The target was a TusA family sulfurtransferase from Halobacteria.

Target sequence: MTDVFNPDVTIDSRGATCPGPMMDLIGKVKTLDPGTVVELQTSERNSTTDVPEWLEKAGHDLLEIEERDGHWNIYLEVN

Starting nanobody binder, numbered sequentially along the chain: EVQLVESGGGLVQAGGSLRLSCVASGITVEENVLAWYRQPPGNERDWVATIFGDYTKYADSVKGRFTVSRDNAKNTLYLQMNSLEPEDTATYYCWDYDNGIWGQGTLVTVSS

Predicted complex (target, then binder):
């Protein structure tokens, strides 16, 4: 399957439990330039609610949440 | 060099309150992803709370009882712990995600 979004950066946080995926995302995003498309890969269901909440507060754009076998791919754009 | 120094731990009775401090050097608490963890005796280190900018998040076990905050002028991270329970007994650690650095820890003992 070809991804609808071609991420510039992929963060593989699969296998990490809370708060691992959120810390990985926040830590990486703070180093990235506006316009960067990020793919976060997470096995933690809480990421599907926590990431959109954080993106809104931080002023970044949620693009899509894809459920895959055994994990989620969350796409976002850094502003 | 990055250093984190925790303080404020001690013995407190159940239902009581304590405030822990984590004084940072080599980083600014405003700019880094910071967290509190705790390690109960004989157990693994558990996440307690995270702060970055205006973002805060808490473990379910402490939500509503603990508050993480910071004082940028003093370069210090705080953990206000209210309604303490014996299960909160642990060594509490401050953690800087950006550099992967832990403090030395401060022991909190909650007696029944």
């Amino acid at each position: 399957m070809t991804d609808v979004f071609n991420p510039d950066v992929t963060i593989d946080s699969r296998g990490a439990t809370c708060p691992g995926p959120m810390m990985d995302l926040i830590g990486k995003v703070k180093t990235l330039d506006p316009g960067t498309v990020v793919e976060l890969q997470t096995s933690e269901r809480n990421s599907t609610t926590d990431v959109p909440e954080w993106l809104e507060k931080a002023g970044h754009d949620l693009l899509e949440i894809e459920e895959r076998d055994g994990h989620w791919n969350i796409y976002l754009e850094v502003n | 060099e990055v250093q984190l120094v925790e303080s404020g731990g001690g013995l407190v009775q159940a239902g009581g309150s304590l405030r822990l401090s984590c004084v940072a050097s080599g980083i600014t608490v405003e700019e880094n992803v910071l967290a509190w963890y705790r390690q109960p005796p004989g157990n693994e280190r558990d996440w307690v709370a995270t702060i970055f900018g205006d973002y805060t998040k808490y473990a379910d076990s402490v939500k509503g009882r603990f508050t993480v905050s910071r004082d940028n002028a003093k370069n210090t991270l705080y953990l206000q712990m209210n309604s303490l329970e014996p299960e909160d007994t642990a060594t509490y650690y401050c953690w800087d995600y950006d550099n992967g650095i832990w403090g030395q820890g401060t022991l909190v003992t909650v007696s029944s």

Structures and binding changes were computed, not measured, and reflect how a prediction model scored each variant's interface.

## Mutant 1: Binder positions 55 and 97

Glutamine in place of Tyr55, with leucine in place of Tyr97, was predicted to weaken binding greatly. In the starting design, which served as the template, Tyr55 in CDR2 lay against target Met22, Ile26 and Trp54. Tyr97 in CDR3 covered target Met23 and Gly27 and hydrogen-bonded to Asp24. The mutant lacked both rings and could not be placed reliably, leaving neither edit individually accountable.

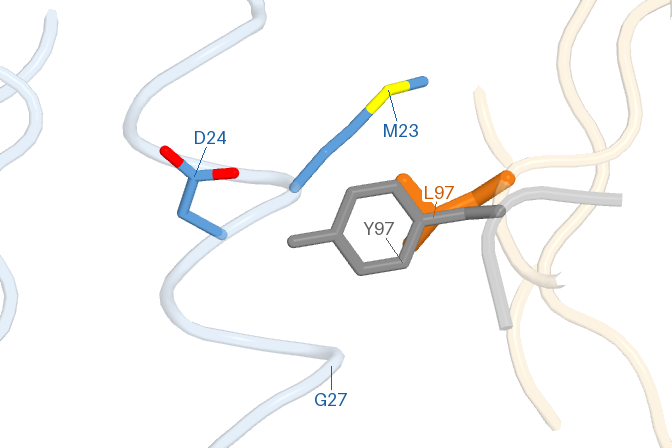
Leucine in place of Tyr97 near target Met23, Asp24 and Gly27, with the old side chain gray, the new orange and target residues blue. Throughout, dashed lines are the polar contacts of just the one model drawn; the description keeps to bonds found in a majority of the models.

## Mutant 2: Binder position 55

Valine in place of Tyr55 was far inferior by the score. No dependable binding geometry emerged. Valine is hydrophobic but short, and probably could not span target Met22, Ile26 and Trp54 as the ring had.

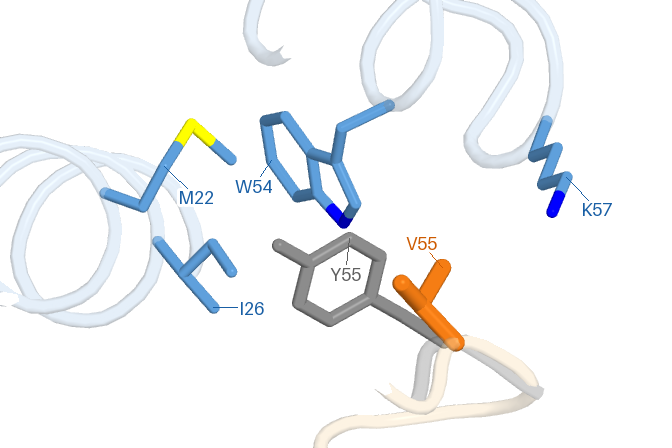
Valine in place of Tyr55, laid onto the template's pose, near target Met22, Ile26 and Trp54.

## Mutant 3: Binder position 97

Arginine in place of Tyr97 was predicted to impair binding severely. Although arginine could in principle pair with target Asp24, the model found no convincing arrangement. A long, charged side chain may have been hard to accommodate over target Met23 and Gly27.

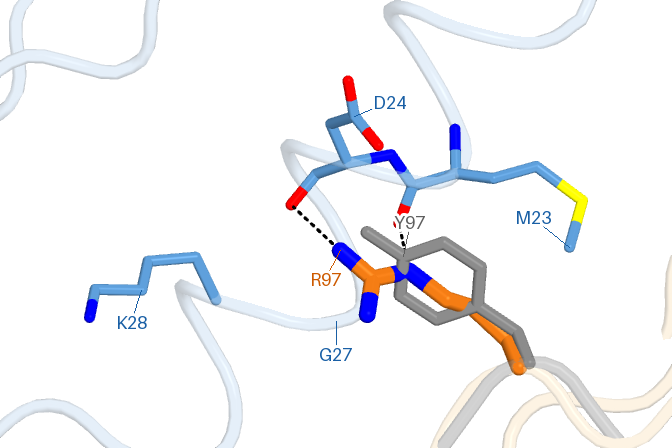
Arginine in place of Tyr97 near target Met23, Asp24, Gly27 and Lys28.

## Mutant 4: Binder positions 57 and 98

With arginine in place of Lys57 and glutamine in place of Asp98, predicted binding diminished sharply. Binder Lys57 in CDR2 had formed a salt bridge with target Asp50, and Asp98 in CDR3 another with target Lys30. Arginine preserved its position's charge whereas glutamine did not, but the complex was too uncertain to show which edit mattered.

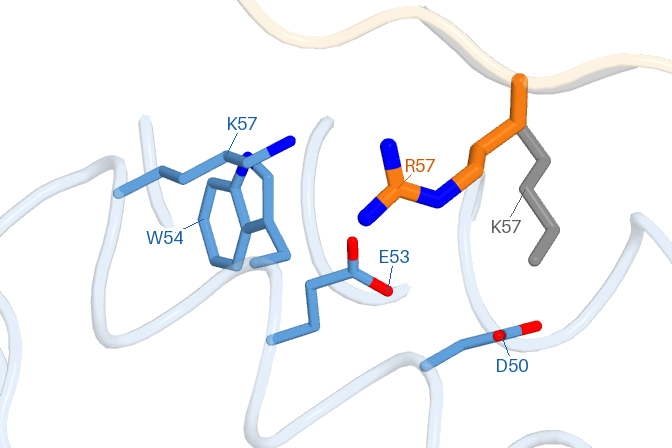
Arginine in place of binder Lys57, laid onto the template's pose, near target Asp50, Glu53 and Trp54.

## Mutant 5: Binder positions 31 and 33

Tyrosine in place of Glu31, with serine in place of Val33, proved inferior by the score. Within CDR1, Glu31 had made a backbone hydrogen bond to target Lys30, while Val33 touched target Met23 and Ile26. Polar serine may have suited that greasy patch poorly, though the paired edits and an unresolved pose left this unproven.

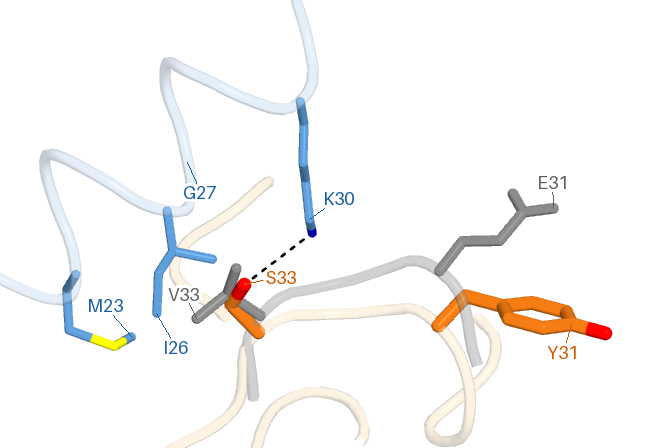
Serine in place of Val33 and tyrosine in place of Glu31 near target Met23, Ile26 and Lys30.

## Mutant 6: Binder position 55

Glutamate in place of Tyr55 was predicted to weaken binding drastically. The mutant had no trustworthy pose. A carboxylate is costly to strip of water, and was presumably a poor substitute for a ring among target Met22, Ile26 and Trp54.

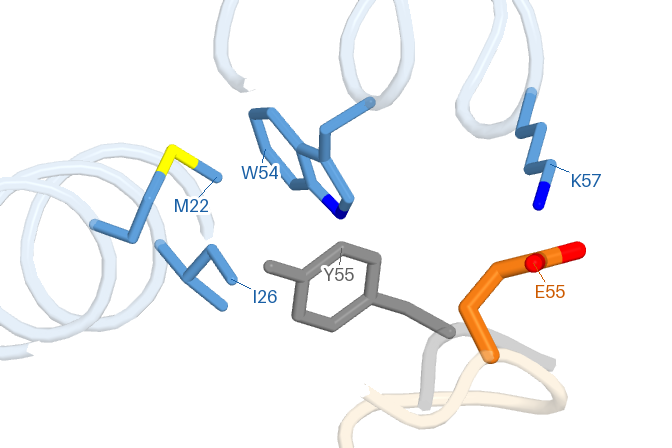
Glutamate in place of Tyr55, laid onto the template's pose, near target Met22, Ile26 and Trp54.

## Mutant 7: Binder positions 32 and 97

Tryptophan in place of Asn32, with phenylalanine in place of Tyr97, was predicted to impair binding. Asn32 in CDR1 had only grazed target Lys30. Tryptophan added considerable bulk there, while phenylalanine lacked the hydroxyl for bonding to target Asp24. Without a reliable structure, the two effects could not be separated.

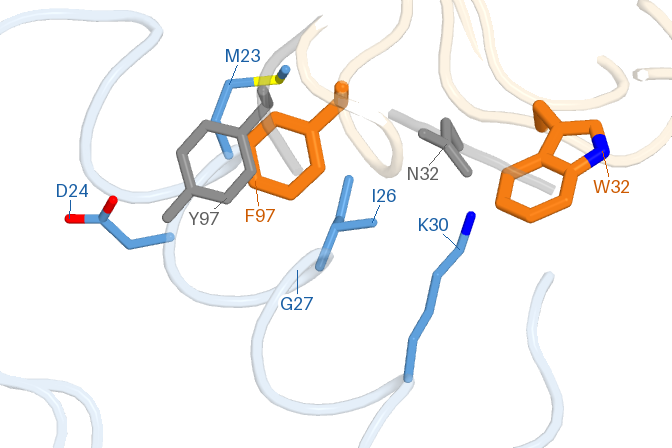
Phenylalanine in place of Tyr97 and tryptophan in place of Asn32 near target Met23, Asp24 and Lys30.

## Mutant 8: Binder position 57

Leucine in place of binder Lys57 was predicted to improve binding, and this mutant became the template. The salt bridge to target Asp50 disappeared and leucine settled against target Met22, while binder Val33 lost touch with target Ile26. Exposed ion pairs often contribute little because water competes for both partners, so covering the methionine was plausibly worth more.

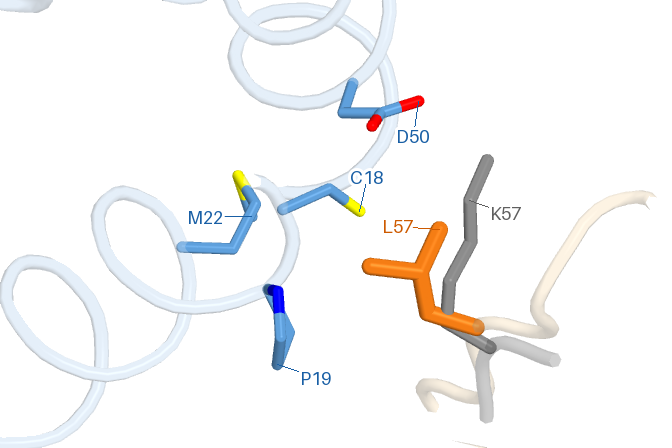
Leucine in place of binder Lys57 near target Pro19, Met22 and Asp50.

## Mutant 9: Binder positions 52 and 57

Leucine in place of Phe52, with phenylalanine in place of Leu57, was far inferior by the score. Phe52 in CDR2 had rested on target Ile26 and Lys30, and Leu57 on target Met22. Both positions stayed hydrophobic, yet no credible complex emerged, and the contacts offered no explanation.

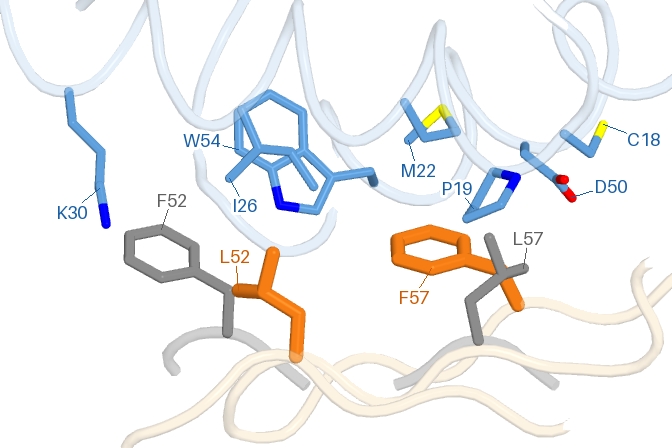
Phenylalanine in place of Leu57 and leucine in place of Phe52 near target Met22, Ile26 and Lys30.

## Mutant 10: Binder positions 32 and 57

Aspartate in place of Asn32 and proline in place of Leu57 together were predicted to diminish binding greatly. Proline restricts the backbone and may have distorted CDR2 where leucine had met target Met22. The new charge at position 32, formerly at the fringe of target Lys30, could also have contributed, as the pose was undetermined.

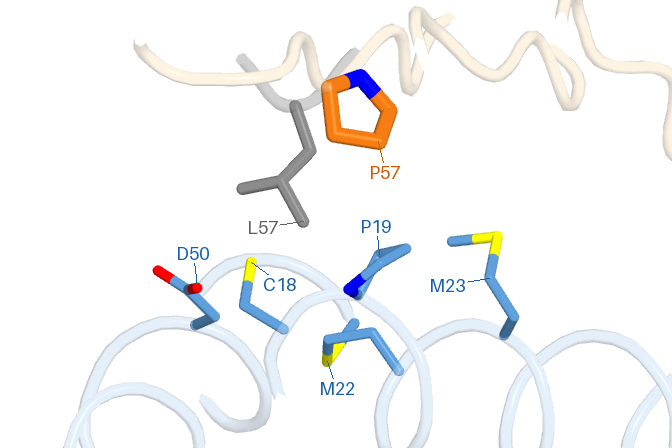
Proline in place of Leu57 near target Pro19, Met22 and Asp50.

## Mutant 11: Binder positions 55 and 97

Valine in place of Tyr55, with histidine in place of Tyr97, was predicted to weaken binding. Valine touched target Trp54 and Lys57 but missed Met22 and Ile26. Histidine stayed on target Met23 without the hydrogen bond to Asp24. Mutant 2 suggested that valine could account for the decline, although histidine was never tested alone.

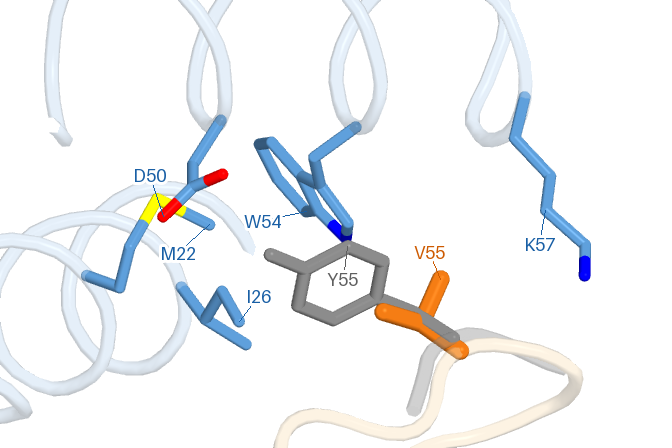
Valine in place of Tyr55 near target Met22, Ile26, Trp54 and Lys57.

## Mutant 12: Binder position 97

Asparagine in place of Tyr97 left predicted binding essentially unchanged, and the template was retained. Asparagine kept the contact with target Met23 but not the bond to Asp24. Elsewhere in the binder, Val33 regained target Ile26 and Trp95 left target Met23. Neither the ring nor its hydrogen bond appeared essential.

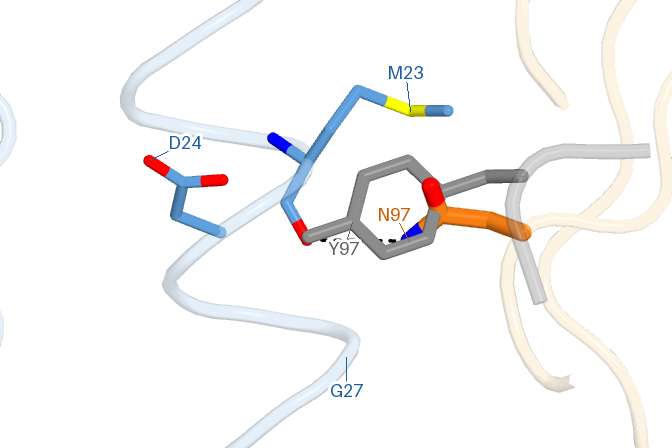
Asparagine in place of Tyr97 near target Met23, Asp24 and Gly27.

## Mutant 13: Binder positions 52 and 57

Alanine in place of Phe52, with phenylalanine in place of Leu57, was comparable by the score and was not carried forward. Alanine kept target Ile26 but lost Lys30, while phenylalanine reached target Pro19 as well as Met22. Binder Tyr55 exchanged target Ile26 for Glu53, and Tyr97 gained a hydrogen bond to the backbone of target Met23. These shifts may have balanced, but did not explain the contrast with mutant 9.

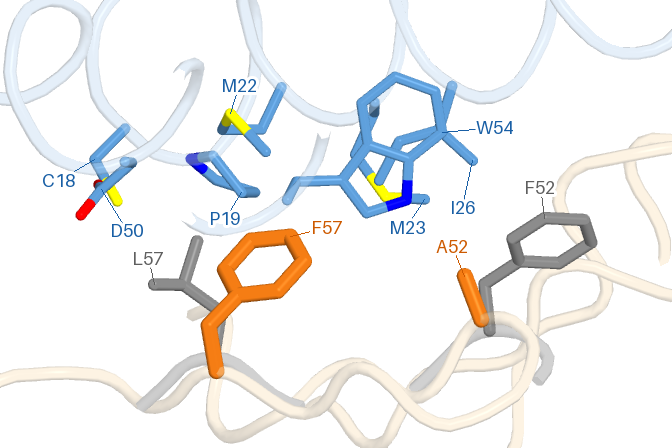
Phenylalanine in place of Leu57 and alanine in place of Phe52 near target Pro19, Met22 and Ile26.

## Mutant 14: Binder position 55

Leucine in place of Tyr55 was predicted to diminish binding. It retained target Ile26 and Trp54 but lost Met22. Even a sizable aliphatic side chain apparently could not match the ring's reach across this helical surface.

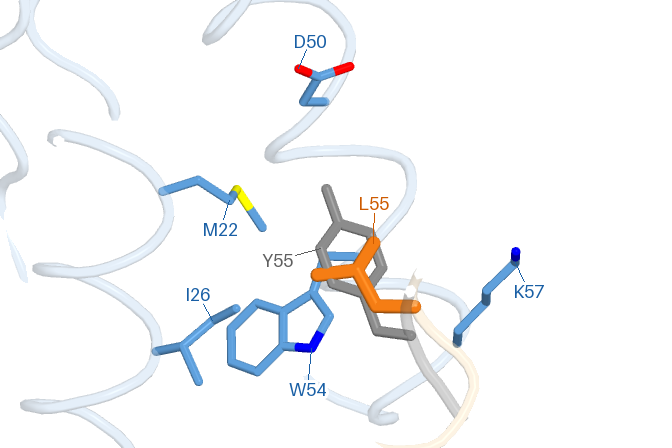
Leucine in place of Tyr55 near target Met22, Ile26 and Trp54.

## Mutant 15: Binder positions 31 and 52

Aspartate in place of Glu31, with tyrosine in place of Phe52, was predicted to boost binding, and both edits entered the template. Asp31 kept the backbone hydrogen bond to target Lys30, Tyr52 still lay on target Ile26 and Lys30, and binder Val33 recovered target Ile26. Such similar contacts did not clearly explain the gain, and neither edit could be credited alone.

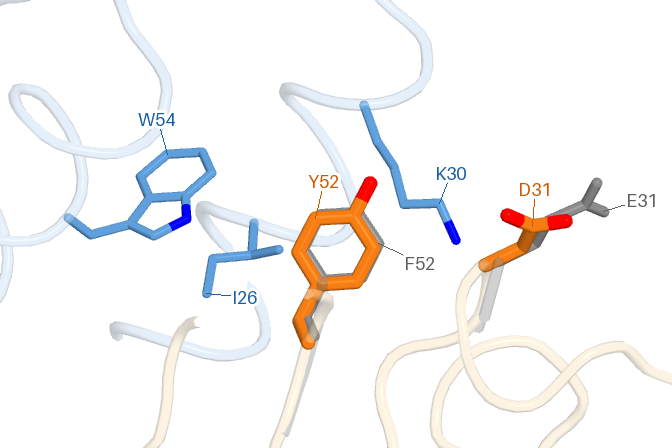
Tyrosine in place of Phe52 and aspartate in place of Glu31 near target Ile26, Lys30 and Trp54.

## Mutant 16: Binder position 55

Serine in place of Tyr55 was predicted to impair binding severely. Serine hydrogen-bonded to target Trp54, and binder Val33 picked up target Met23, but the ring's packing against Met22, Ile26 and Trp54 was gone. A polar bond seemingly could not repay the loss of so much nonpolar contact.

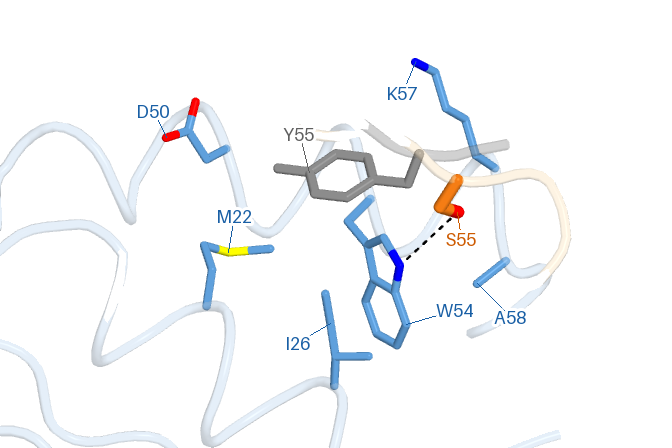
Serine in place of Tyr55 near target Met22, Ile26 and Trp54.

## Mutant 17: Binder positions 33 and 97

Leucine in place of Val33, with asparagine in place of Tyr97, was superior by the score and became the template. Leucine reached both target Met23 and Ile26, where valine had touched only Ile26. Asparagine kept target Met23 but gave up Gly27 and Asp24. Binder Asp98 gained packing against target Lys30, and Trp95 lost target Met23. Because asparagine alone had been neutral on an earlier template, the longer leucine was the likelier contributor, although the edits may have cooperated.

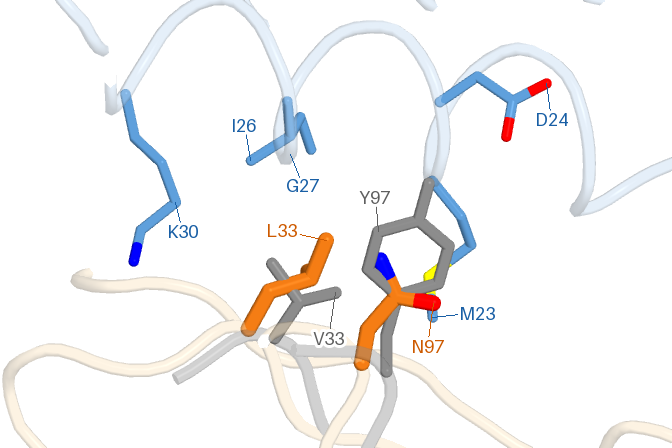
Leucine in place of Val33 and asparagine in place of Tyr97 near target Met23, Asp24, Ile26 and Gly27.

## Mutant 18: Binder positions 54 and 55

Alanine in place of Asp54, with leucine in place of Tyr55, was predicted to weaken binding. Asp54 in CDR2 had only brushed target Lys57, and alanine made no persistent contact. Leucine held target Trp54 but lost Met22 and Ile26. Given mutant 14, removal of the ring was the probable cause.

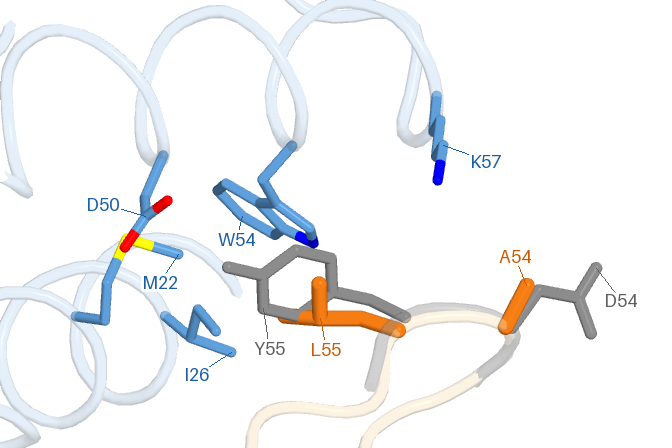
Leucine in place of Tyr55 and alanine in place of Asp54 near target Met22, Ile26, Trp54 and Lys57.

## What the predictions favored

The best design was mutant 17, which carried Asp31, Leu33, Tyr52, Leu57 and Asn97. It was far superior to the starting design by the score, although its predicted interface was only moderately confident.

Final sequence: EVQLVESGGGLVQAGGSLRLSCVASGITVEDNLLAWYRQPPGNERDWVATIYGDYTLYADSVKGRFTVSRDNAKNTLYLQMNSLEPEDTATYYCWDNDNGIWGQGTLVTVSS

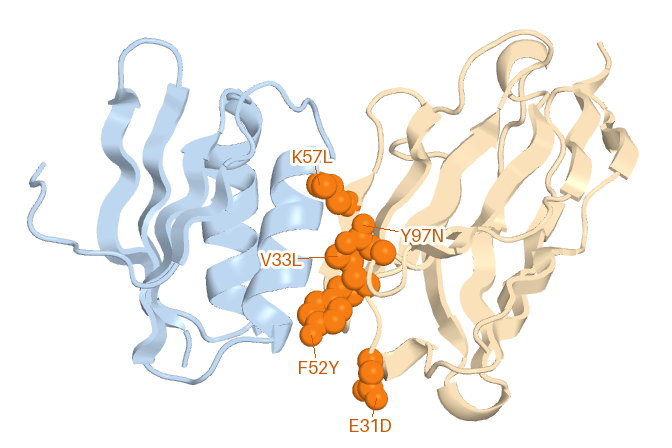
The final complex, with the target pale blue, the binder pale orange and side chains differing from the start as orange spheres.

The predictions favored broad nonpolar coverage of the target's helical Met22, Met23, Ile26 and Trp54. Binder Tyr55 was the clearest requirement, since every mutant lacking it fared worse. Leucine suited position 57 against target Met22, and the best design also placed leucine at 33 over Met23 and Ile26, and tyrosine at 52 against Ile26, Lys30 and Trp54. Position 97 accepted a small, neutral amide.

Target Lys30 was held by a backbone hydrogen bond from binder Asp31 and a salt bridge from Asp98. Binder Trp47, on target Cys18 and Pro19, and Thr50, on target Met23, were never varied.

The predictions argued against aliphatic, small polar or acidic replacements at binder position 55 and arginine at 97 and, less certainly because they came with other edits, against serine at 33, proline at 57 and loss of the charge at 98. The polar links to target Asp50 and Asp24 appeared dispensable.